Researcher: The target is a four helix bundle protein from Armatimonadetes bacterium CG07_land_8_20_14_0_80_40_9.

Target sequence: MVDKDGLRKARDFYKKAIEEYKRAKACPDRGEGTNDVLFRDAGEKGWNAIVLATNYIIKEITGKSSKSNKERRKNLREVEAKNGKLKRYRFYERFAARAYILHMNCFYDGIYTEDELEENLKKVKEYIGDAEKVINKGLNPAG

Starting minibinder sequence: QSLKELIKKFFKYLDKKFVEVFKKKDPKLYEEYLESSKEYKEAFNNNEDDEEILYEILDEEMDEIDKLDGYFDDELAAESV

Modeller: All the structures and effects discussed here come from a structure prediction model, and real binding may differ.

Researcher: D59, on the binder's third helix, forms a salt bridge with target R73, and both hydrogen bonds to and rests against target Y92. What does D59W do?

Modeller: It is predicted to be strongly deleterious. The mutant cannot be placed reliably on the target. Tryptophan removes the negative charge and adds bulk, a change the starting interface may be too fragile to absorb.

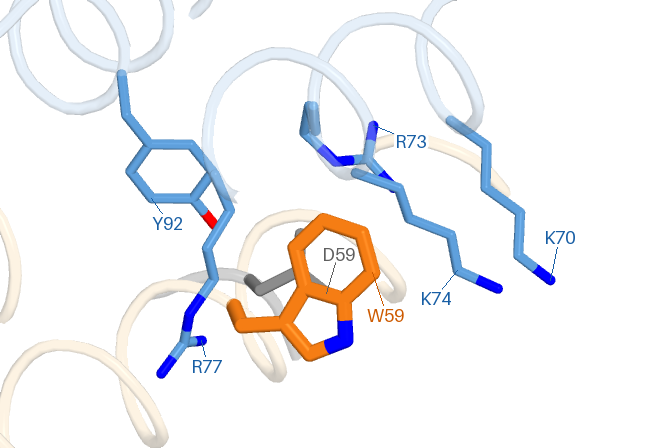
D59W near target K70, R73 and Y92, with the old side chain gray, the new one orange and target residues blue. Throughout, dashed lines are the polar contacts of just the one model drawn; only those that persist from model to model count as bonds in the text.

Researcher: Binder E52, on the same helix, only grazes target R77. How does E52M fare?

Modeller: The prediction is strongly deleterious, with no dependable binding arrangement. So faint a contact does not explain this, though longer-range attraction to the target's basic residues might contribute.

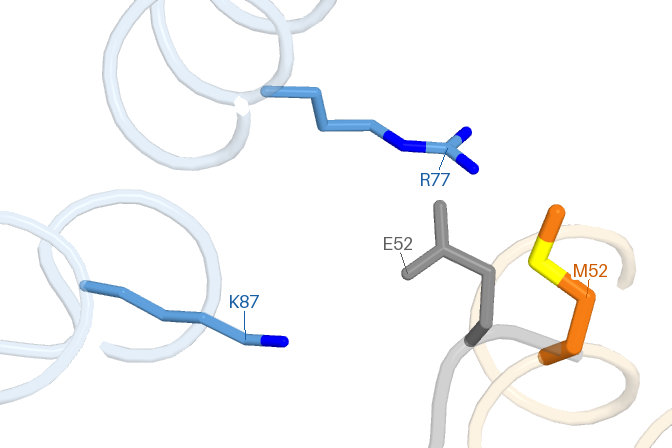
E52M with target R77 and K87.

Researcher: On helix 1, binder K17 makes a salt bridge with target D109. What about K17E?

Modeller: That is predicted to be highly deleterious, leaving the binder's position uncertain. Reversing the charge probably turns attraction to D109 into repulsion.

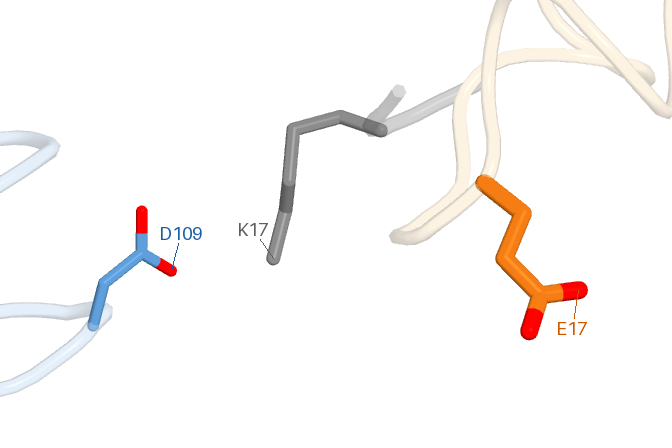
K17E overlaid on the earlier design's pose, beside target D109.

Researcher: Binder E51, on helix 3, pairs its charge with target R90. What happens with E51M?

Modeller: A strongly deleterious effect is predicted, and no convincing complex emerges. Methionine is similar in length to glutamate but cannot form a salt bridge, which may be the problem.

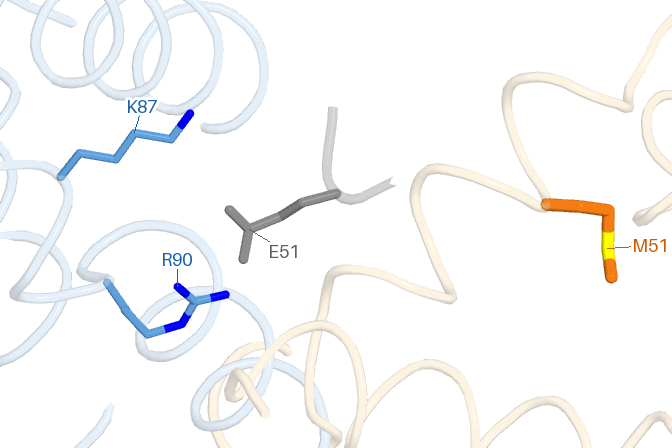
E51M superimposed on the earlier design's pose, near target K87 and R90.

Researcher: And E51Y, replacing that same partner of target R90 with an aromatic residue?

Modeller: It too is predicted to be strongly deleterious, without a trustworthy placement. Tyrosine can stack against arginine and form hydrogen bonds, but those abilities apparently do not substitute for the negative charge.

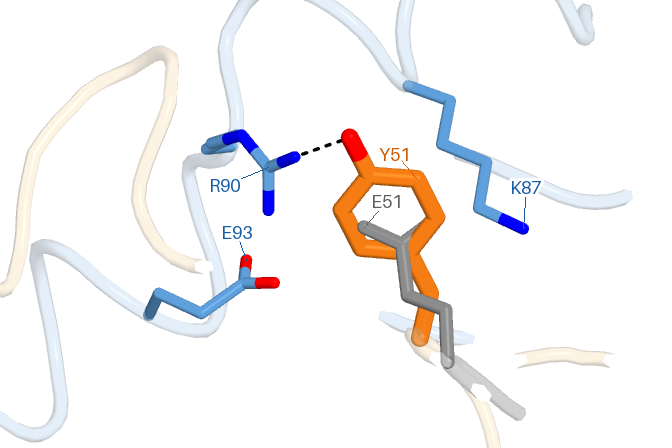
E51Y among target K87, R90 and E93.

Researcher: Binder F10, on helix 1, lies against target Y100. What is expected of F10N?

Modeller: It comes out as severely deleterious in the prediction. The binder has no well-defined docking position, plausibly because a small polar amide offers little nonpolar surface to the tyrosine ring.

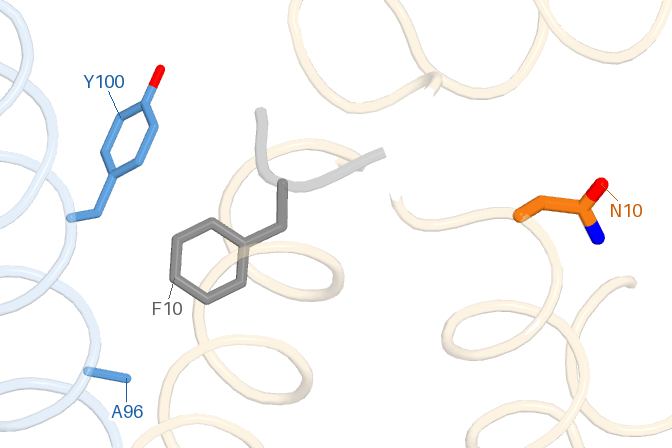
F10N laid onto the earlier design's pose, with target A96 and Y100.

Researcher: Suppose the phenylalanine against target Y100 becomes leucine instead, F10L?

Modeller: F10L is predicted to be beneficial, and this mutant becomes the best design so far. L10 still touches Y100, although binder Y13 and L68 lose their packing against target M104, as does binder D59 against target Y92. Leucine may fit the space better while staying hydrophobic, but the contacts alone do not account for the gain.

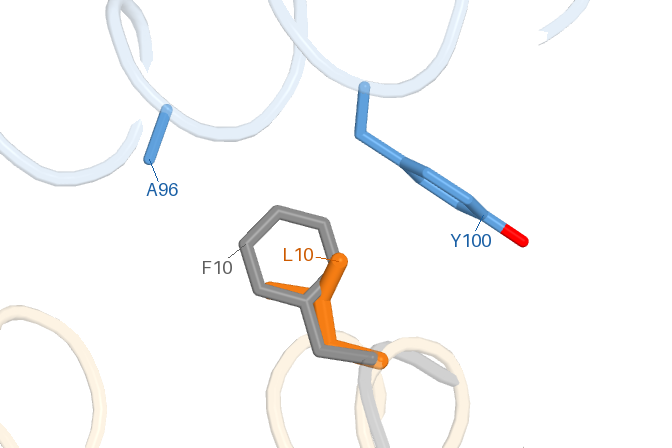
F10L next to target A96 and Y100.

Researcher: With F10L in place, binder D73 on helix 3 hydrogen bonds to target Y108. How does D73K compare?

Modeller: The predicted effect is beneficial, so the best design so far is now F10L+D73K. K73 only brushes Y108, so a better direct contact is not the explanation. Perhaps it helps to put a positive charge in a very acidic stretch of the binder, near a part of the target that includes D109.

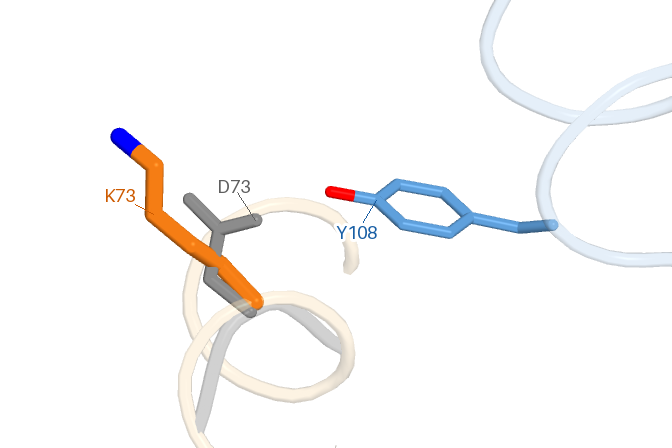
D73K beside target Y108.

Researcher: In that design, neighbouring binder F72 nestles against target M104 and Y108. What does F72K change?

Modeller: It is predicted to be neutral and is not carried forward. K72 keeps the contact with Y108 but loses M104. Lysine's long hydrocarbon stem may be an adequate partner for the tyrosine ring.

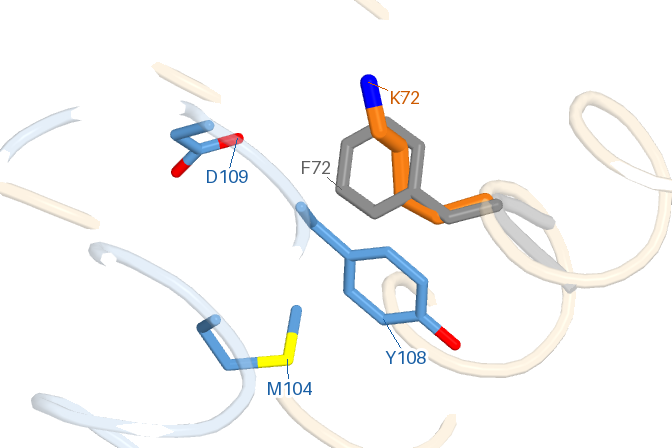
F72K with target M104, Y108 and D109.

Researcher: What if that phenylalanine against target M104 and Y108 is replaced through F72V?

Modeller: That mutation is predicted to be deleterious, so F72 stays. V72 also retains only Y108, and elsewhere binder Y55 loses a hydrogen bond to target E93. Since lysine gives up M104 without a penalty, valine's short reach or its lower helix propensity is a likelier cause than that lost packing.

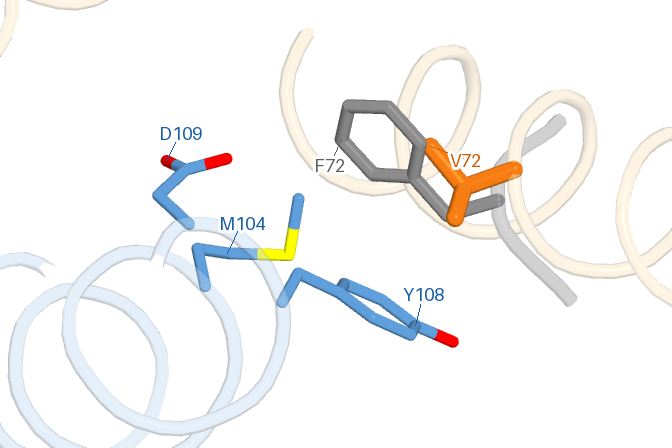
F72V near target M104, Y108 and D109.

Researcher: Back on helix 1, binder L10 contacts target Y100. How does L10Y turn out?

Modeller: Deleterious, according to the prediction. Y10 still lies against Y100 and adds hydrogen bonds to the target backbone at A96 and Y100, yet these do not yield a better design. With leucine favored over phenylalanine, tyrosine and asparagine, this site seems to suit a medium-sized nonpolar side chain.

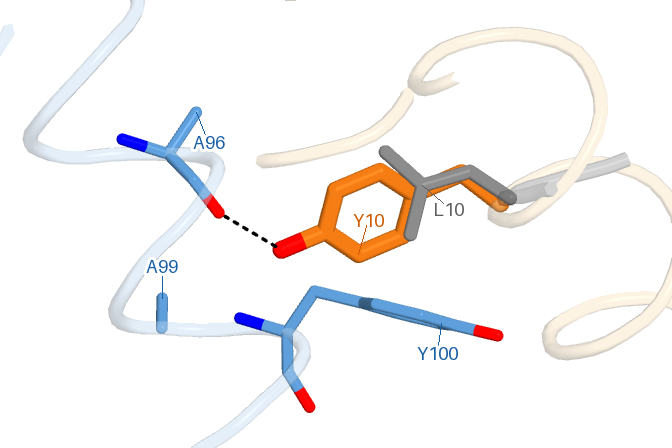
L10Y alongside target A96, A99 and Y100.

Researcher: Binder L58, on helix 3, sits against target Y92, E93 and A96. What follows from L58N?

Modeller: The mutation is predicted to be strongly deleterious, and the complex can no longer be modelled with confidence. Asparagine probably removes central hydrophobic packing and puts a polar group where it is hard to satisfy.

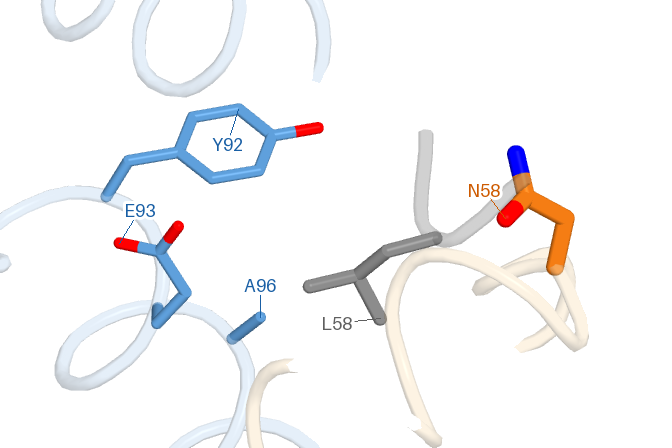
L58N with target Y92, E93 and A96.

Researcher: In the best design so far, binder E51 makes just a glancing contact with target K87. What about E51K?

Modeller: A highly deleterious result is predicted, with no reliable docking. That slight contact is a poor explanation. However, methionine, tyrosine and lysine all remove a negative charge near target K87 and R90, suggesting that electrostatic attraction matters even without a steady salt bridge.

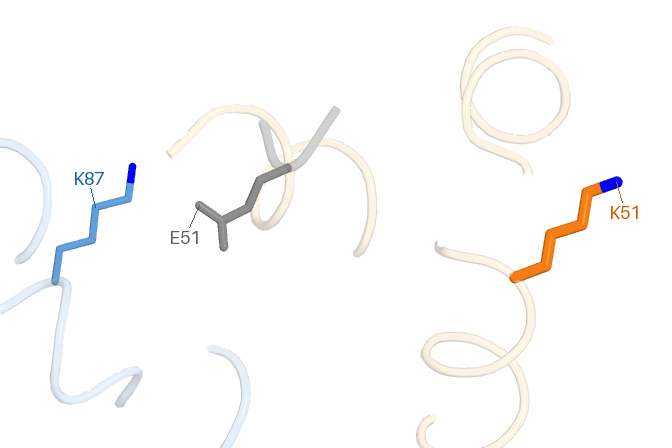
E51K overlaid on the earlier design's pose, near target K87.

Researcher: Binder D59 still has its salt bridge to target R73 and hydrogen bond to target Y92. What does D59W do on top of F10L+D73K?

Modeller: Here it is predicted to be neutral, and D59 is retained. W59 lies along target K70, R73 and K74 and makes a backbone hydrogen bond with Y92. Binder Y55 trades its hydrogen bond to target E93 for one to target E80 and a backbone one with Y92, while binder L3 gains a backbone hydrogen bond with E93. These contacts may offset the lost salt bridge. The same mutation is strongly deleterious in the starting design, so its predicted effect depends on the rest of the binder.

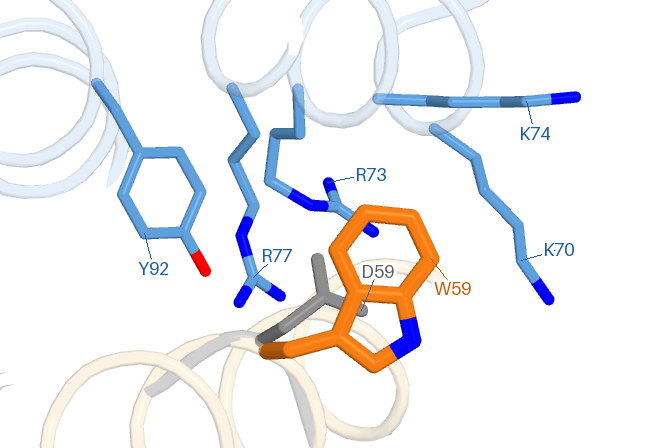
D59W among target K70, R73, K74 and Y92.

Researcher: Binder I65, on helix 3, touches target M104. Does I65M make a difference?

Modeller: Its predicted effect is neutral, so I65 remains. M65 reaches target A99 and Y100 as well as M104, but binder Y13 loses its hydrogen bond to target D109. The broader packing and the lost bond may roughly cancel.

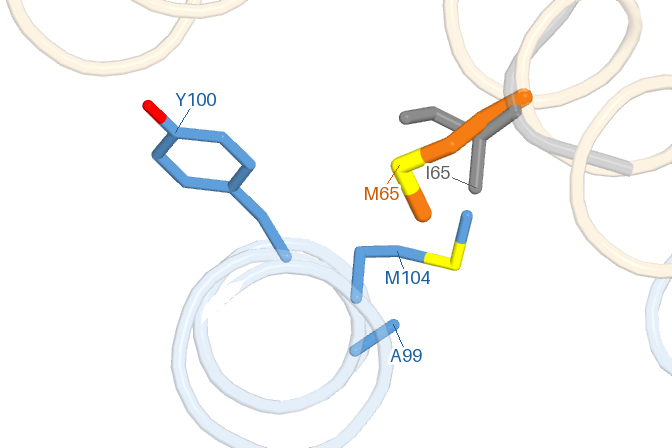
I65M beside target A99, Y100 and M104.

Researcher: Next along the helix, binder D66 forms a salt bridge with target R73. How does D66W fare?

Modeller: It is predicted to be deleterious. W66 contacts target W47, N69, K70, F95 and A99, and binder L3 gains a backbone hydrogen bond with target E93. However, the salt bridge disappears, along with binder M62's packing against R73 and the hydrogen bonds from binder Y13 to target D109 and binder Y55 to target E93. The large ring probably makes room for itself at the expense of contacts across the interface.

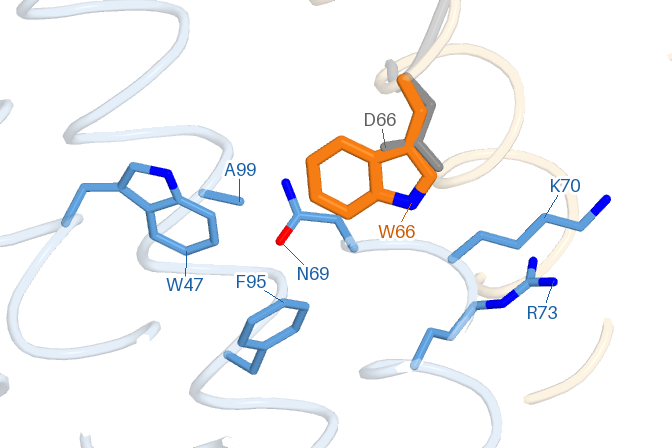
D66W with target W47, N69, K70, R73, F95 and A99.

Researcher: Binder Y13, on helix 1, leans on target Y100 and hydrogen bonds to target D109. What is the effect of Y13L?

Modeller: The prediction is that it is strongly deleterious. L13 touches target Y100 and M104, and binder L6 and L68 gain packing against Y100 and M104, respectively. Leucine cannot hydrogen bond to D109, though. Because I65M loses that bond at little cost, tyrosine's aromatic ring may matter along with its hydroxyl.

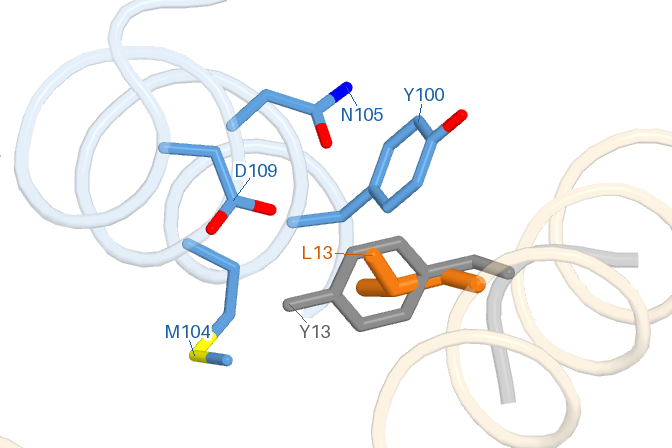
Y13L near target Y100, M104 and D109.

Researcher: Binder E61, on helix 3, has no consistent contact with the target. What does E61L do?

Modeller: It is predicted to be neutral and is not kept. L61 makes no lasting contact either, so the position probably contributes little to the interface.

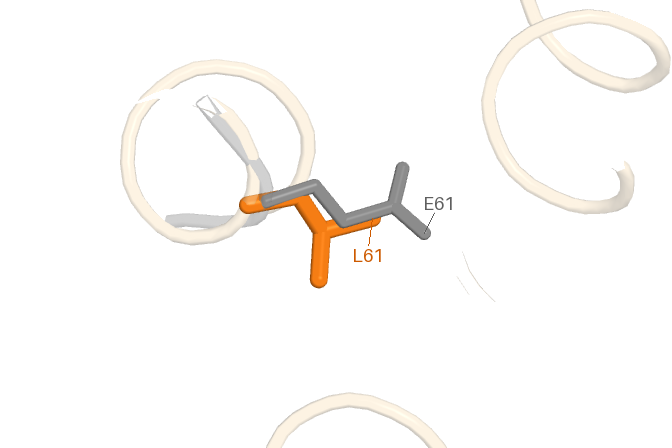
E61L, with no target residue close enough to be drawn.

Researcher: Which design is best overall?

Modeller: F10L+D73K, which is predicted to be far better than the starting design and has a confidently modelled interface.

Final sequence: QSLKELIKKLFKYLDKKFVEVFKKKDPKLYEEYLESSKEYKEAFNNNEDDEEILYEILDEEMDEIDKLDGYFKDELAAESV

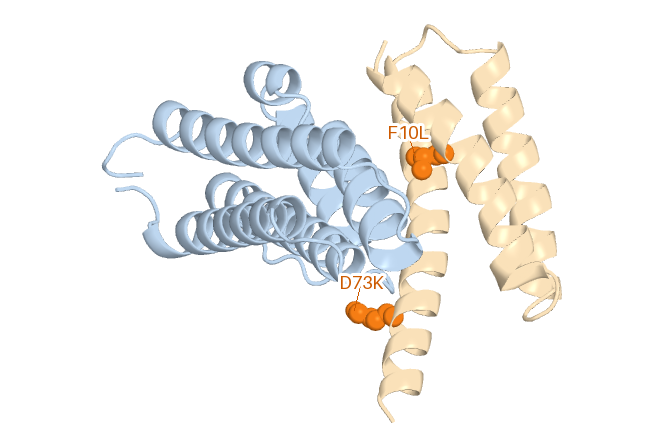
The final complex, with the target pale blue, the binder pale orange and the side chains changed by F10L+D73K as orange spheres.

Researcher: What does this target want from a binder?

Modeller: The predictions favor two helices covering the target surface from Y92 to Y108 with mostly nonpolar side chains. On binder helix 1, L3 and L6 cover target E93, A96 and A97, while K9, L10 and Y13 gather around target Y100. Leucine is the best residue tried at position 10, and position 13 favors tyrosine, which also reaches target D109. On binder helix 3, Y55, L58 and M62 cover the area around target Y92 and A96, with a hydrophobic residue at 58 apparently important. Further along, binder I65, D69, F72 and L76 meet the patch formed by target H103, M104, F107 and Y108. Position 65 tolerates methionine, and position 72 accepts phenylalanine or lysine better than valine.

Around this packing, the predictions favor complementary charges. Binder K17 pairs with target D109, and binder D59, D63 and D66 cluster around target R73, with D63 also reaching K70. Glutamates are favored at binder positions 51 and 52 despite their slight contacts, and lysine is preferred to aspartate at binder position 73.

They argue against small polar residues at binder positions 10 and 58, charge reversals at 17 and 51, leucine at 13 and tryptophan at 66. Tryptophan at 59 is at best tolerated. Extra contacts alone are a poor guide, since L10Y, D66W and Y13L all add some and are all predicted to be deleterious.